Interviewer: The target is large ribosomal subunit protein uL30 from Chloroflexota: MAEKMLKVTQVRSDLGHVARNRGTIRALGLDRIGHSNLLPDNPAVRGMIRQVQFLVEVADATADEVQAASKVLAAKAARKAKVAK

The starting design is a 67-residue minibinder: SASSYNPNGEITADVLKDIARNILQELRQEGYGREEIEAAKEMLVEMYSKLFPEEMVARVREFLAQQ

Co-folded model of the target and the binder:
């Protein structure tokens, strides 16, 4: 079983756009130019991307990108558990 | 080695297992103990539950129980 992941990057400002499009940028997990997020490749996510397609770039996420994101979260959880002792 | 890596960008359960194994090895090398490693496992399952189908996550969870 295999799954495709997307890396979505904001490449243009959402300033001056209507509230619906700015809300869609936030729903994609983006807050400013240069920032990226990992998202599942499904129709809901694709619809959001299409709505704001001139503001974002889309690429397939690599296994290395998934590993990098996983490492950040796992390390944070380990540190939190160590401090909570 | 026969890699789980898919050059077309698809992520399989085997790829997630390899990622998780590598991360846990690094955390153990940094000196984290059993409790910290278990917290890392729980976080990985939580992250993957949001991004991947339940069947894939169940396979990763089963694998992590053996790590």
């Amino acid at each position: 079983m295999a799954e495709k992941m997307l890396k979505v990057t904001q490449v243009r400002s959402d300033l001056g756009h209507v509230a619906r499009n700015r809300g869609t940028i936030r729903a994609l997990g983006l807050d400013r130019i240069g920032h990226s997020n990992l998202l599942p490749d499904n129709p809901a996510v694709r619809g959001m991307i299409r709505q704001v397609q001139f503001l974002v770039e889309v690429a397939d996420a690599t296994a290395d990108e998934v590993q990098a994101a996983s490492k950040v979260l796992a390390a944070k959880a380990a540190r939190k558990a160590k401090v909570a002792k | 080695s026969a890699s789980s890596y898919n050059p077309n960008g698809e992520i399989t359960a085997d790829v997630l297992k390899d990622i998780a194994r590598n991360i846990l090895q690094e955390l153990r090398q940094e000196g984290y103990g059993r409790e910290e490693i278990e917290a890392a496992k729980e976080m990985l399952v939580e992250m993957y539950s949001k991004l991947f189908p339940e069947e894939m996550v169940a396979r990763v969870r089963e694998f992590l129980a053996q790590q």

Where do they meet?

Designer: The binder's first two helices lie against an alanine-rich target helix running from Ala63 to Lys82, while a short binder strand pairs with the target's N-terminal strand at Glu3. All structures and binding outcomes here are computed, not measured.

Interviewer: Take binder asparagine 22 to glutamine, tyrosine 48 to leucine and leucine 51 to histidine. Is that variant predicted to bind more tightly?

Designer: No, less tightly. Gln22 and His51 gain hydrogen bonds to target Gln67 and the Leu38 backbone, but Leu48 loses the tyrosine's hydrogen bond and packing with target Ser70. That loss may outweigh the gains.

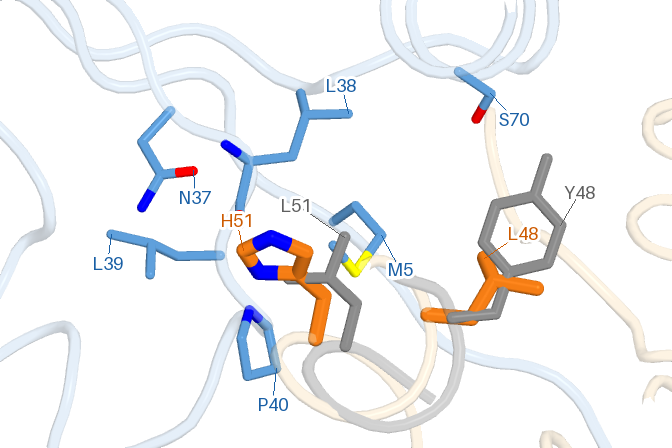
Leucine 51 to histidine and tyrosine 48 to leucine, with old side chains gray, new ones orange, and target residues including Met5, Leu38 and Ser70 blue. Only one of the repeated predictions is pictured each time, with dashes for its possible hydrogen bonds; the text goes by what most predictions agree on, which may be fewer bonds.

Interviewer: With glycine 9 to methionine, alanine 39 to phenylalanine and tyrosine 48 to asparagine, should we expect improvement?

Designer: No, expect a steep decline. Position 9 loses its light contact with the target's N-terminal strand, Phe39 grazes target Asn42 instead of the helix, and Asn48 gives up target Ser70. No single swap can be blamed.

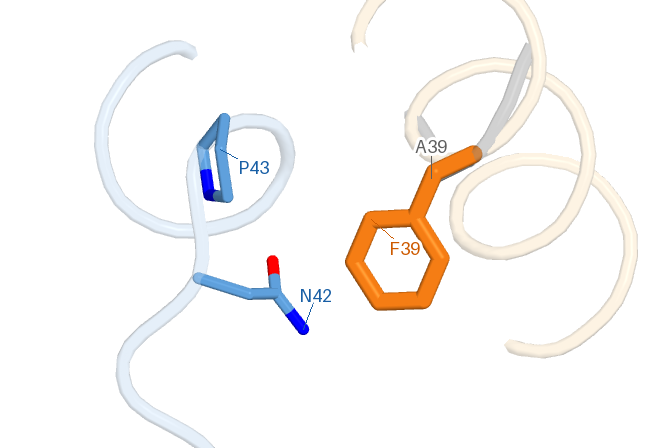
Alanine 39 to phenylalanine near target Asn42 and Pro43, with the old binder superimposed on the new pose.

Interviewer: True or false: glutamate 26 to aspartate would boost predicted affinity.

Designer: False; it stays about level. This first-helix residue loses its salt bridge to target Lys71 when shortened, so that bridge seems dispensable here.

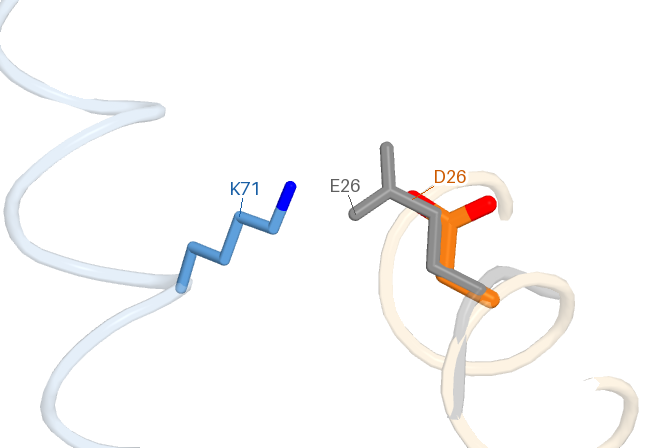
Glutamate 26 to aspartate beside target Lys71.

Interviewer: Does modelled binding tighten with glutamate 26 to isoleucine, glutamate 36 to aspartate and phenylalanine 52 to leucine?

Designer: No, it weakens greatly, and the binder sits differently. Ile26 meets target Arg50 instead of Lys71, Asp36 leaves the target's C-terminal end, and Leu52 loses the ring's contacts with target Glu3 and Met5.

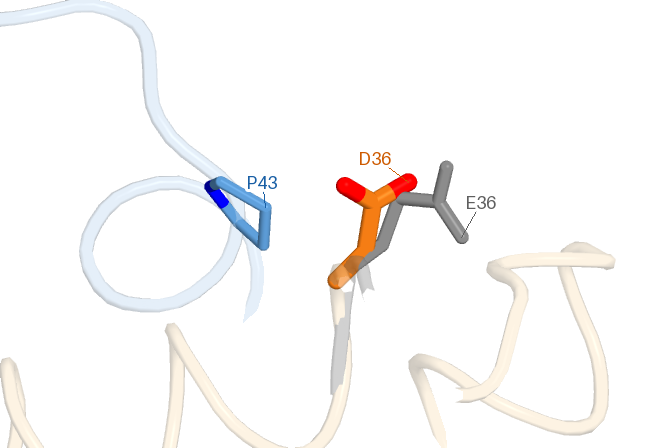
Glutamate 36 to aspartate near target Pro43, with the old binder superimposed on the new pose.

Interviewer: Should we expect alanine 2 to asparagine to help?

Designer: No, expect no meaningful change. Neither residue makes lasting contact with the target from the binder's N-terminal loop.

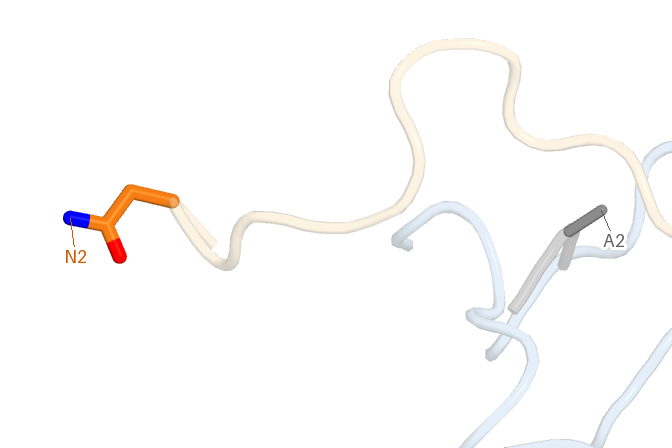
Alanine 2 to asparagine, with the old binder superimposed on the new pose and no target residue nearby.

Interviewer: True or false: glutamate 35 to glycine would raise computed affinity.

Designer: False; it hardly moves. The binder's second helix loses packing and a salt bridge with target Lys85. As the chain's last residue, that lysine may be too mobile to offer much.

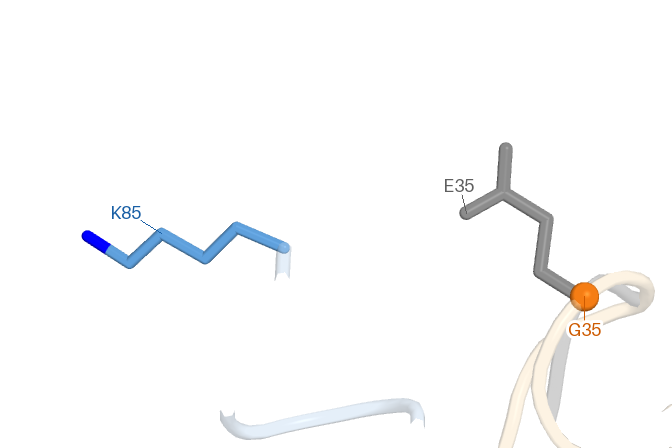
Glutamate 35 to glycine beside target Lys85.

Interviewer: Is tighter binding predicted for alanine 2 to asparagine, glutamate 10 to isoleucine and methionine 47 to phenylalanine?

Designer: Yes, tighter, and all three enter the baseline. Phe47 covers the same target Ala69, Ser70 and Leu73 as methionine, and a rigid ring may suit that shallow surface. Ile10 only brushes the target's strand, and Asn2, neutral alone, grazes target Asp64. Binder Asn6 gains hydrogen bonds to the target backbone at Ala61 and Ala63, though binder Tyr48 loses target Ser70. The credit can't be assigned to one swap.

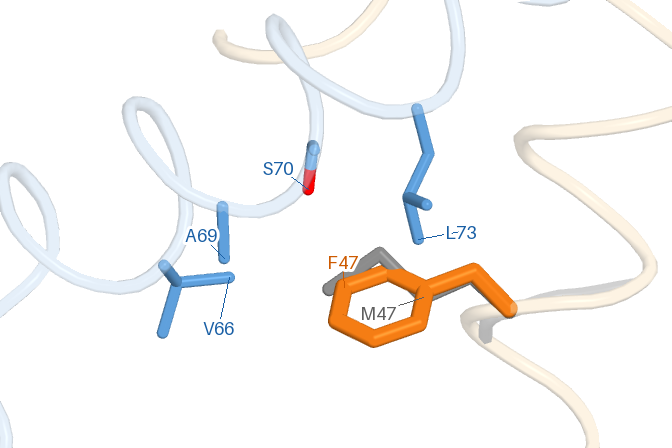
Methionine 47 to phenylalanine among target Val66, Ala69, Ser70 and Leu73.

Interviewer: If we add proline 7 to phenylalanine, alanine 40 to serine and leucine 44 to phenylalanine, should the binder improve?

Designer: No, expect a large decline. Phe44 keeps target Ser70 and Ala74, and Ser40 adds a hydrogen bond to that alanine's backbone. But Phe7 finds no partner, and neighbouring Asn6 loses its hydrogen bonds. Perhaps proline helps shape that loop.

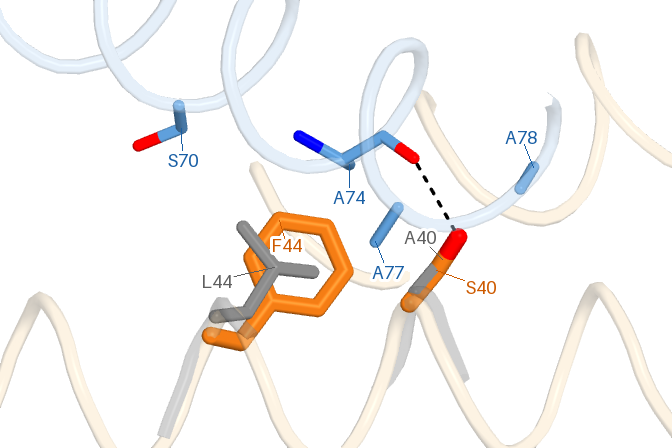
Alanine 40 to serine and leucine 44 to phenylalanine near target Ser70 and Ala74.

Interviewer: True or false: asparagine 8 to arginine, glutamate 35 to glutamine and methionine 43 to phenylalanine would boost modelled affinity.

Designer: False; it falls sharply. Arg8 loses a backbone hydrogen bond to target Lys4, binder Asn6 again lets go, and Phe43 keeps target Ala77 but loses Leu73. Gln35 drops the bridge to target Lys85, though that loss is tolerated with glycine.

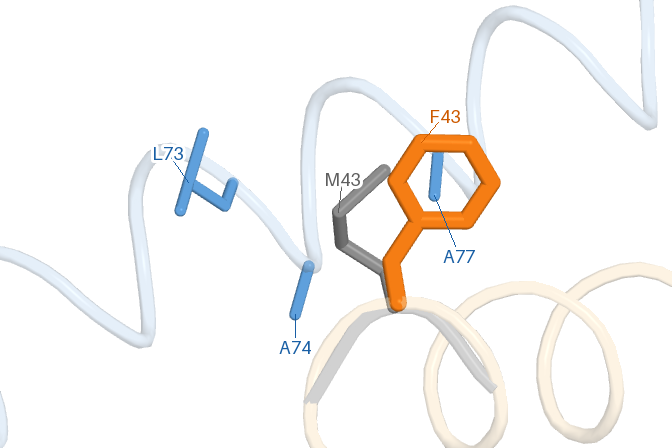
Methionine 43 to phenylalanine near target Leu73, Ala74 and Ala77.

Interviewer: Does predicted binding tighten with isoleucine 11 to threonine, glutamate 26 to glycine and alanine 40 to leucine?

Designer: No, it is far weaker, and the binder can't be placed reliably, so the new contacts are unknown. In the baseline, Ile11 nestles against target Met5, Ala63 and Val66, and Ala40 faces target Ala74. Polarity at 11, bulk at 40 or a helix-loosening glycine could each hurt.

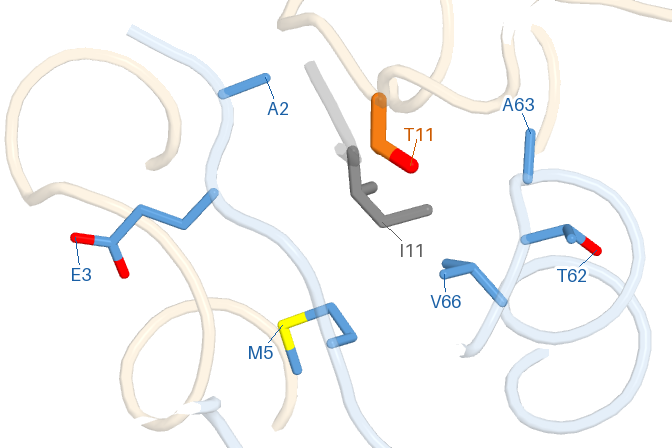
Isoleucine 11 to threonine near target Glu3, Met5, Ala63 and Val66.

Interviewer: Should we expect a gain from leucine 51 to tyrosine?

Designer: No, expect a decline. The ring keeps target Met5 and reaches Leu39 and Pro40, but binder Asn8, Ile11 and Phe47 lose target Lys4, Val66 and Ala69, respectively. Accommodating it may shift the surrounding interface.

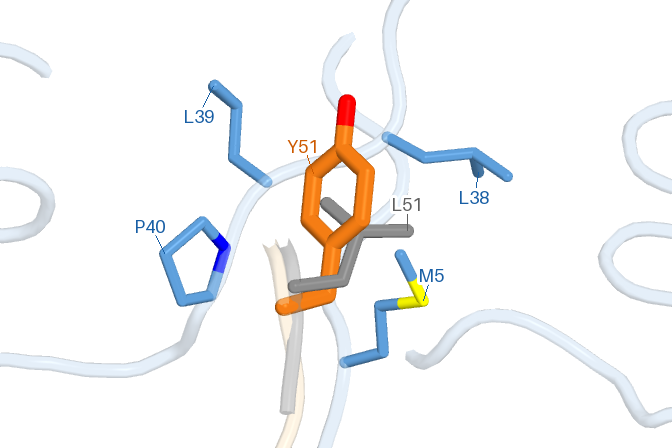
Leucine 51 to tyrosine near target Met5, Leu39 and Pro40.

Interviewer: True or false: isoleucine 23 to valine would raise predicted affinity.

Designer: True, it goes up, and Val23 joins the baseline. It keeps target Ser70 and Lys71 while giving up Gln67. Along the same binder helix, Ile19 gains target Ala63, Asn22 hydrogen-bonds to target Gln67, and Leu27 reaches target Lys71. Losing one carbon may let the helices settle together.

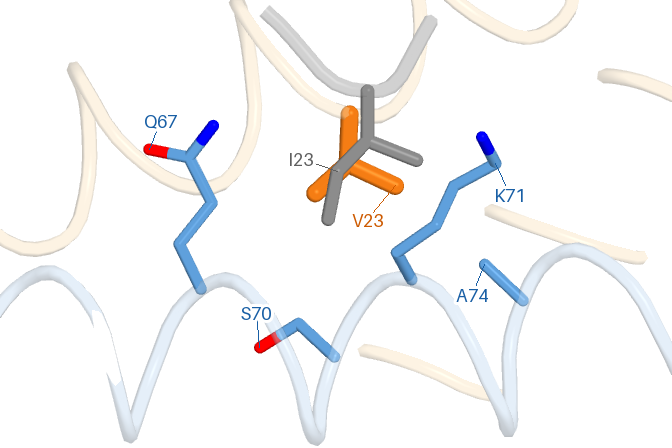
Isoleucine 23 to valine near target Gln67, Ser70 and Lys71.

Interviewer: Is tighter binding computed for valine 23 to alanine, glutamate 30 to arginine and tyrosine 48 to phenylalanine?

Designer: No, much looser. In this baseline, Glu30 pairs with target Lys71, and Tyr48 again hydrogen-bonds to target Ser70. Arg30 instead puts positive charge near target Arg79, Phe48 lacks the bonding hydroxyl, and Ala23 no longer reaches Ser70. Binder Asn6 also detaches.

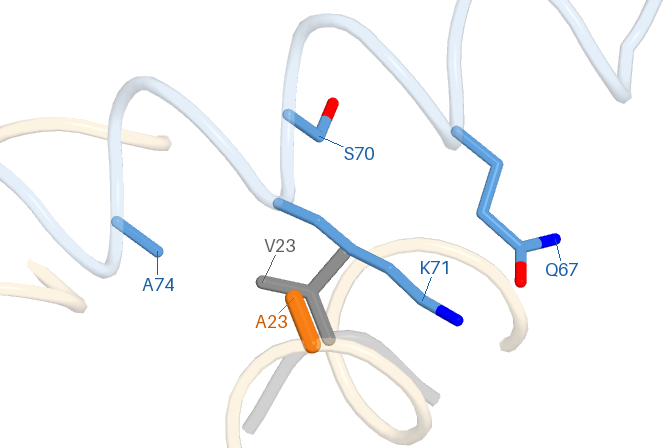
Valine 23 to alanine near target Ser70 and Lys71.

Interviewer: With valine 23 to isoleucine, methionine 43 to glutamine and tyrosine 48 to phenylalanine, should we expect improvement?

Designer: No, expect a severe decline. The binder relocates, with Ile23 against target Gly47, Met48 and Gln51, Gln43 against target Asn42 and Ala44, and Phe48 against target Ala27. Losing a greasy side chain and a hydroxyl may undermine the original fit.

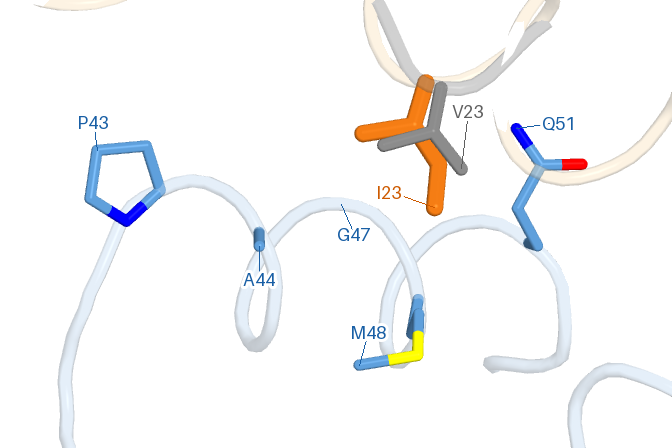
Valine 23 to isoleucine near target Gly47, Met48 and Gln51, with the old binder superimposed on the new pose.

Interviewer: True or false: valine 23 to tyrosine, glutamate 36 to tyrosine and glutamate 55 to valine would boost computed affinity.

Designer: False; it drops steeply. Tyr23 trades target Ser70 for Ala74, Tyr36 trades target Ala81 and Lys82 for Val83, and Val55 stays on target Met1. Binder Asn22 loses target Gln67, and binder Leu27 loses target Lys71 and Ala74, suggesting that bulk at 23 wedges the helices apart.

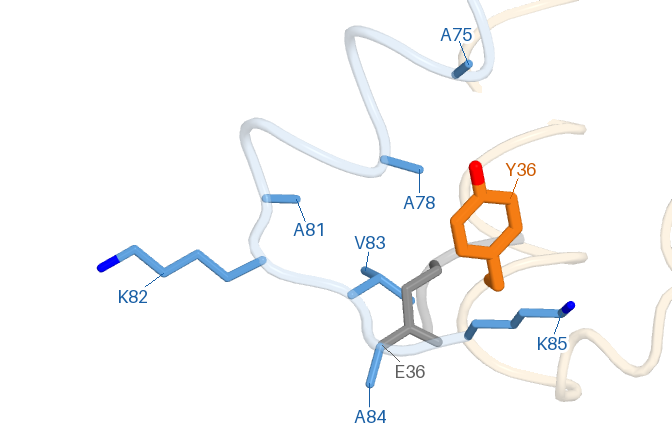
Glutamate 36 to tyrosine near target Ala78, Ala81, Lys82 and Val83.

Interviewer: Is the glutamate 30 to valine variant predicted to bind more tightly than the baseline?

Designer: No, far less tightly. The salt bridge to target Lys71 disappears, Val30 finds no stable partner, and the binding arrangement changes. Since this swap comes alone, the glutamate probably helps position the binder.

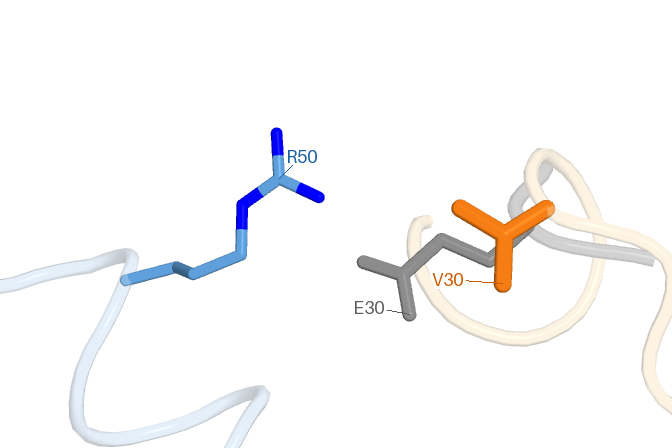
Glutamate 30 to valine with target Arg50, the old binder superimposed on the new pose.

Interviewer: Should we expect leucine 51 to alanine to improve things?

Designer: No, expect a large decline. Alanine only skims target Met5 and Pro40, and binder Arg59 loses target Met1. A methyl group seems too small to replace leucine's packing against Met5.

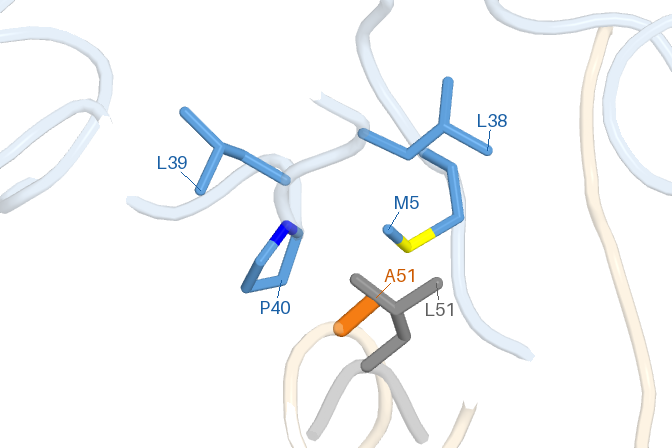
Leucine 51 to alanine near target Met5 and Pro40.

Interviewer: Which design comes out best?

Designer: The one carrying alanine 2 to asparagine, glutamate 10 to isoleucine, isoleucine 23 to valine and methionine 47 to phenylalanine. It is predicted to bind far better than the start, with a confidently modelled interface.

Its sequence is: SNSSYNPNGIITADVLKDIARNVLQELRQEGYGREEIEAAKEMLVEFYSKLFPEEMVARVREFLAQQ

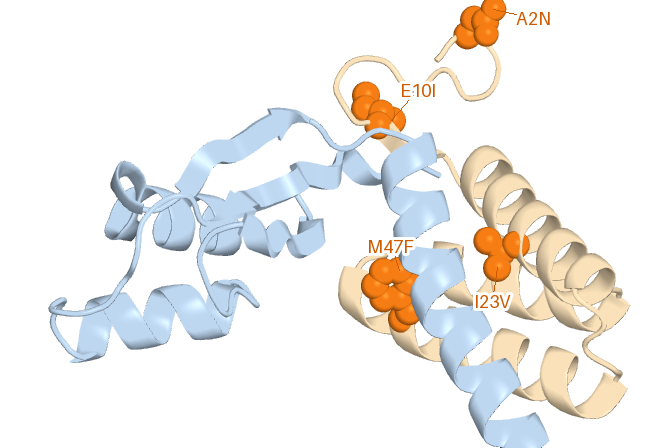
The final complex, with the target pale blue, the binder pale orange and side chains that differ from the start as orange spheres.

Interviewer: So what does this target want from a binder?

Designer: Along the target helix, the predictions favor close, mostly nonpolar packing from binder Ile19, Val23, Leu27, Ala40, Met43, Leu44 and Phe47. Valine beats isoleucine at 23, while the evidence for Phe47, and against alanine or tyrosine at 23, comes only from combined swaps.

At the target's N-terminal strand, they favor binder Ile11 pairing backbones with target Glu3, and a medium-sized hydrophobic residue at 51 against target Met5, where leucine beats both alanine and tyrosine.

For polar contacts, they favor binder Glu30 facing target Lys71, whereas the salt bridges from binder Glu26 and Glu35 look expendable in the starting design. More tentatively, they favor keeping the hydrogen bonds of binder Asn6 and Tyr48, and avoiding positive charge near target Arg79 or extra bulk at binder positions 23 and 40.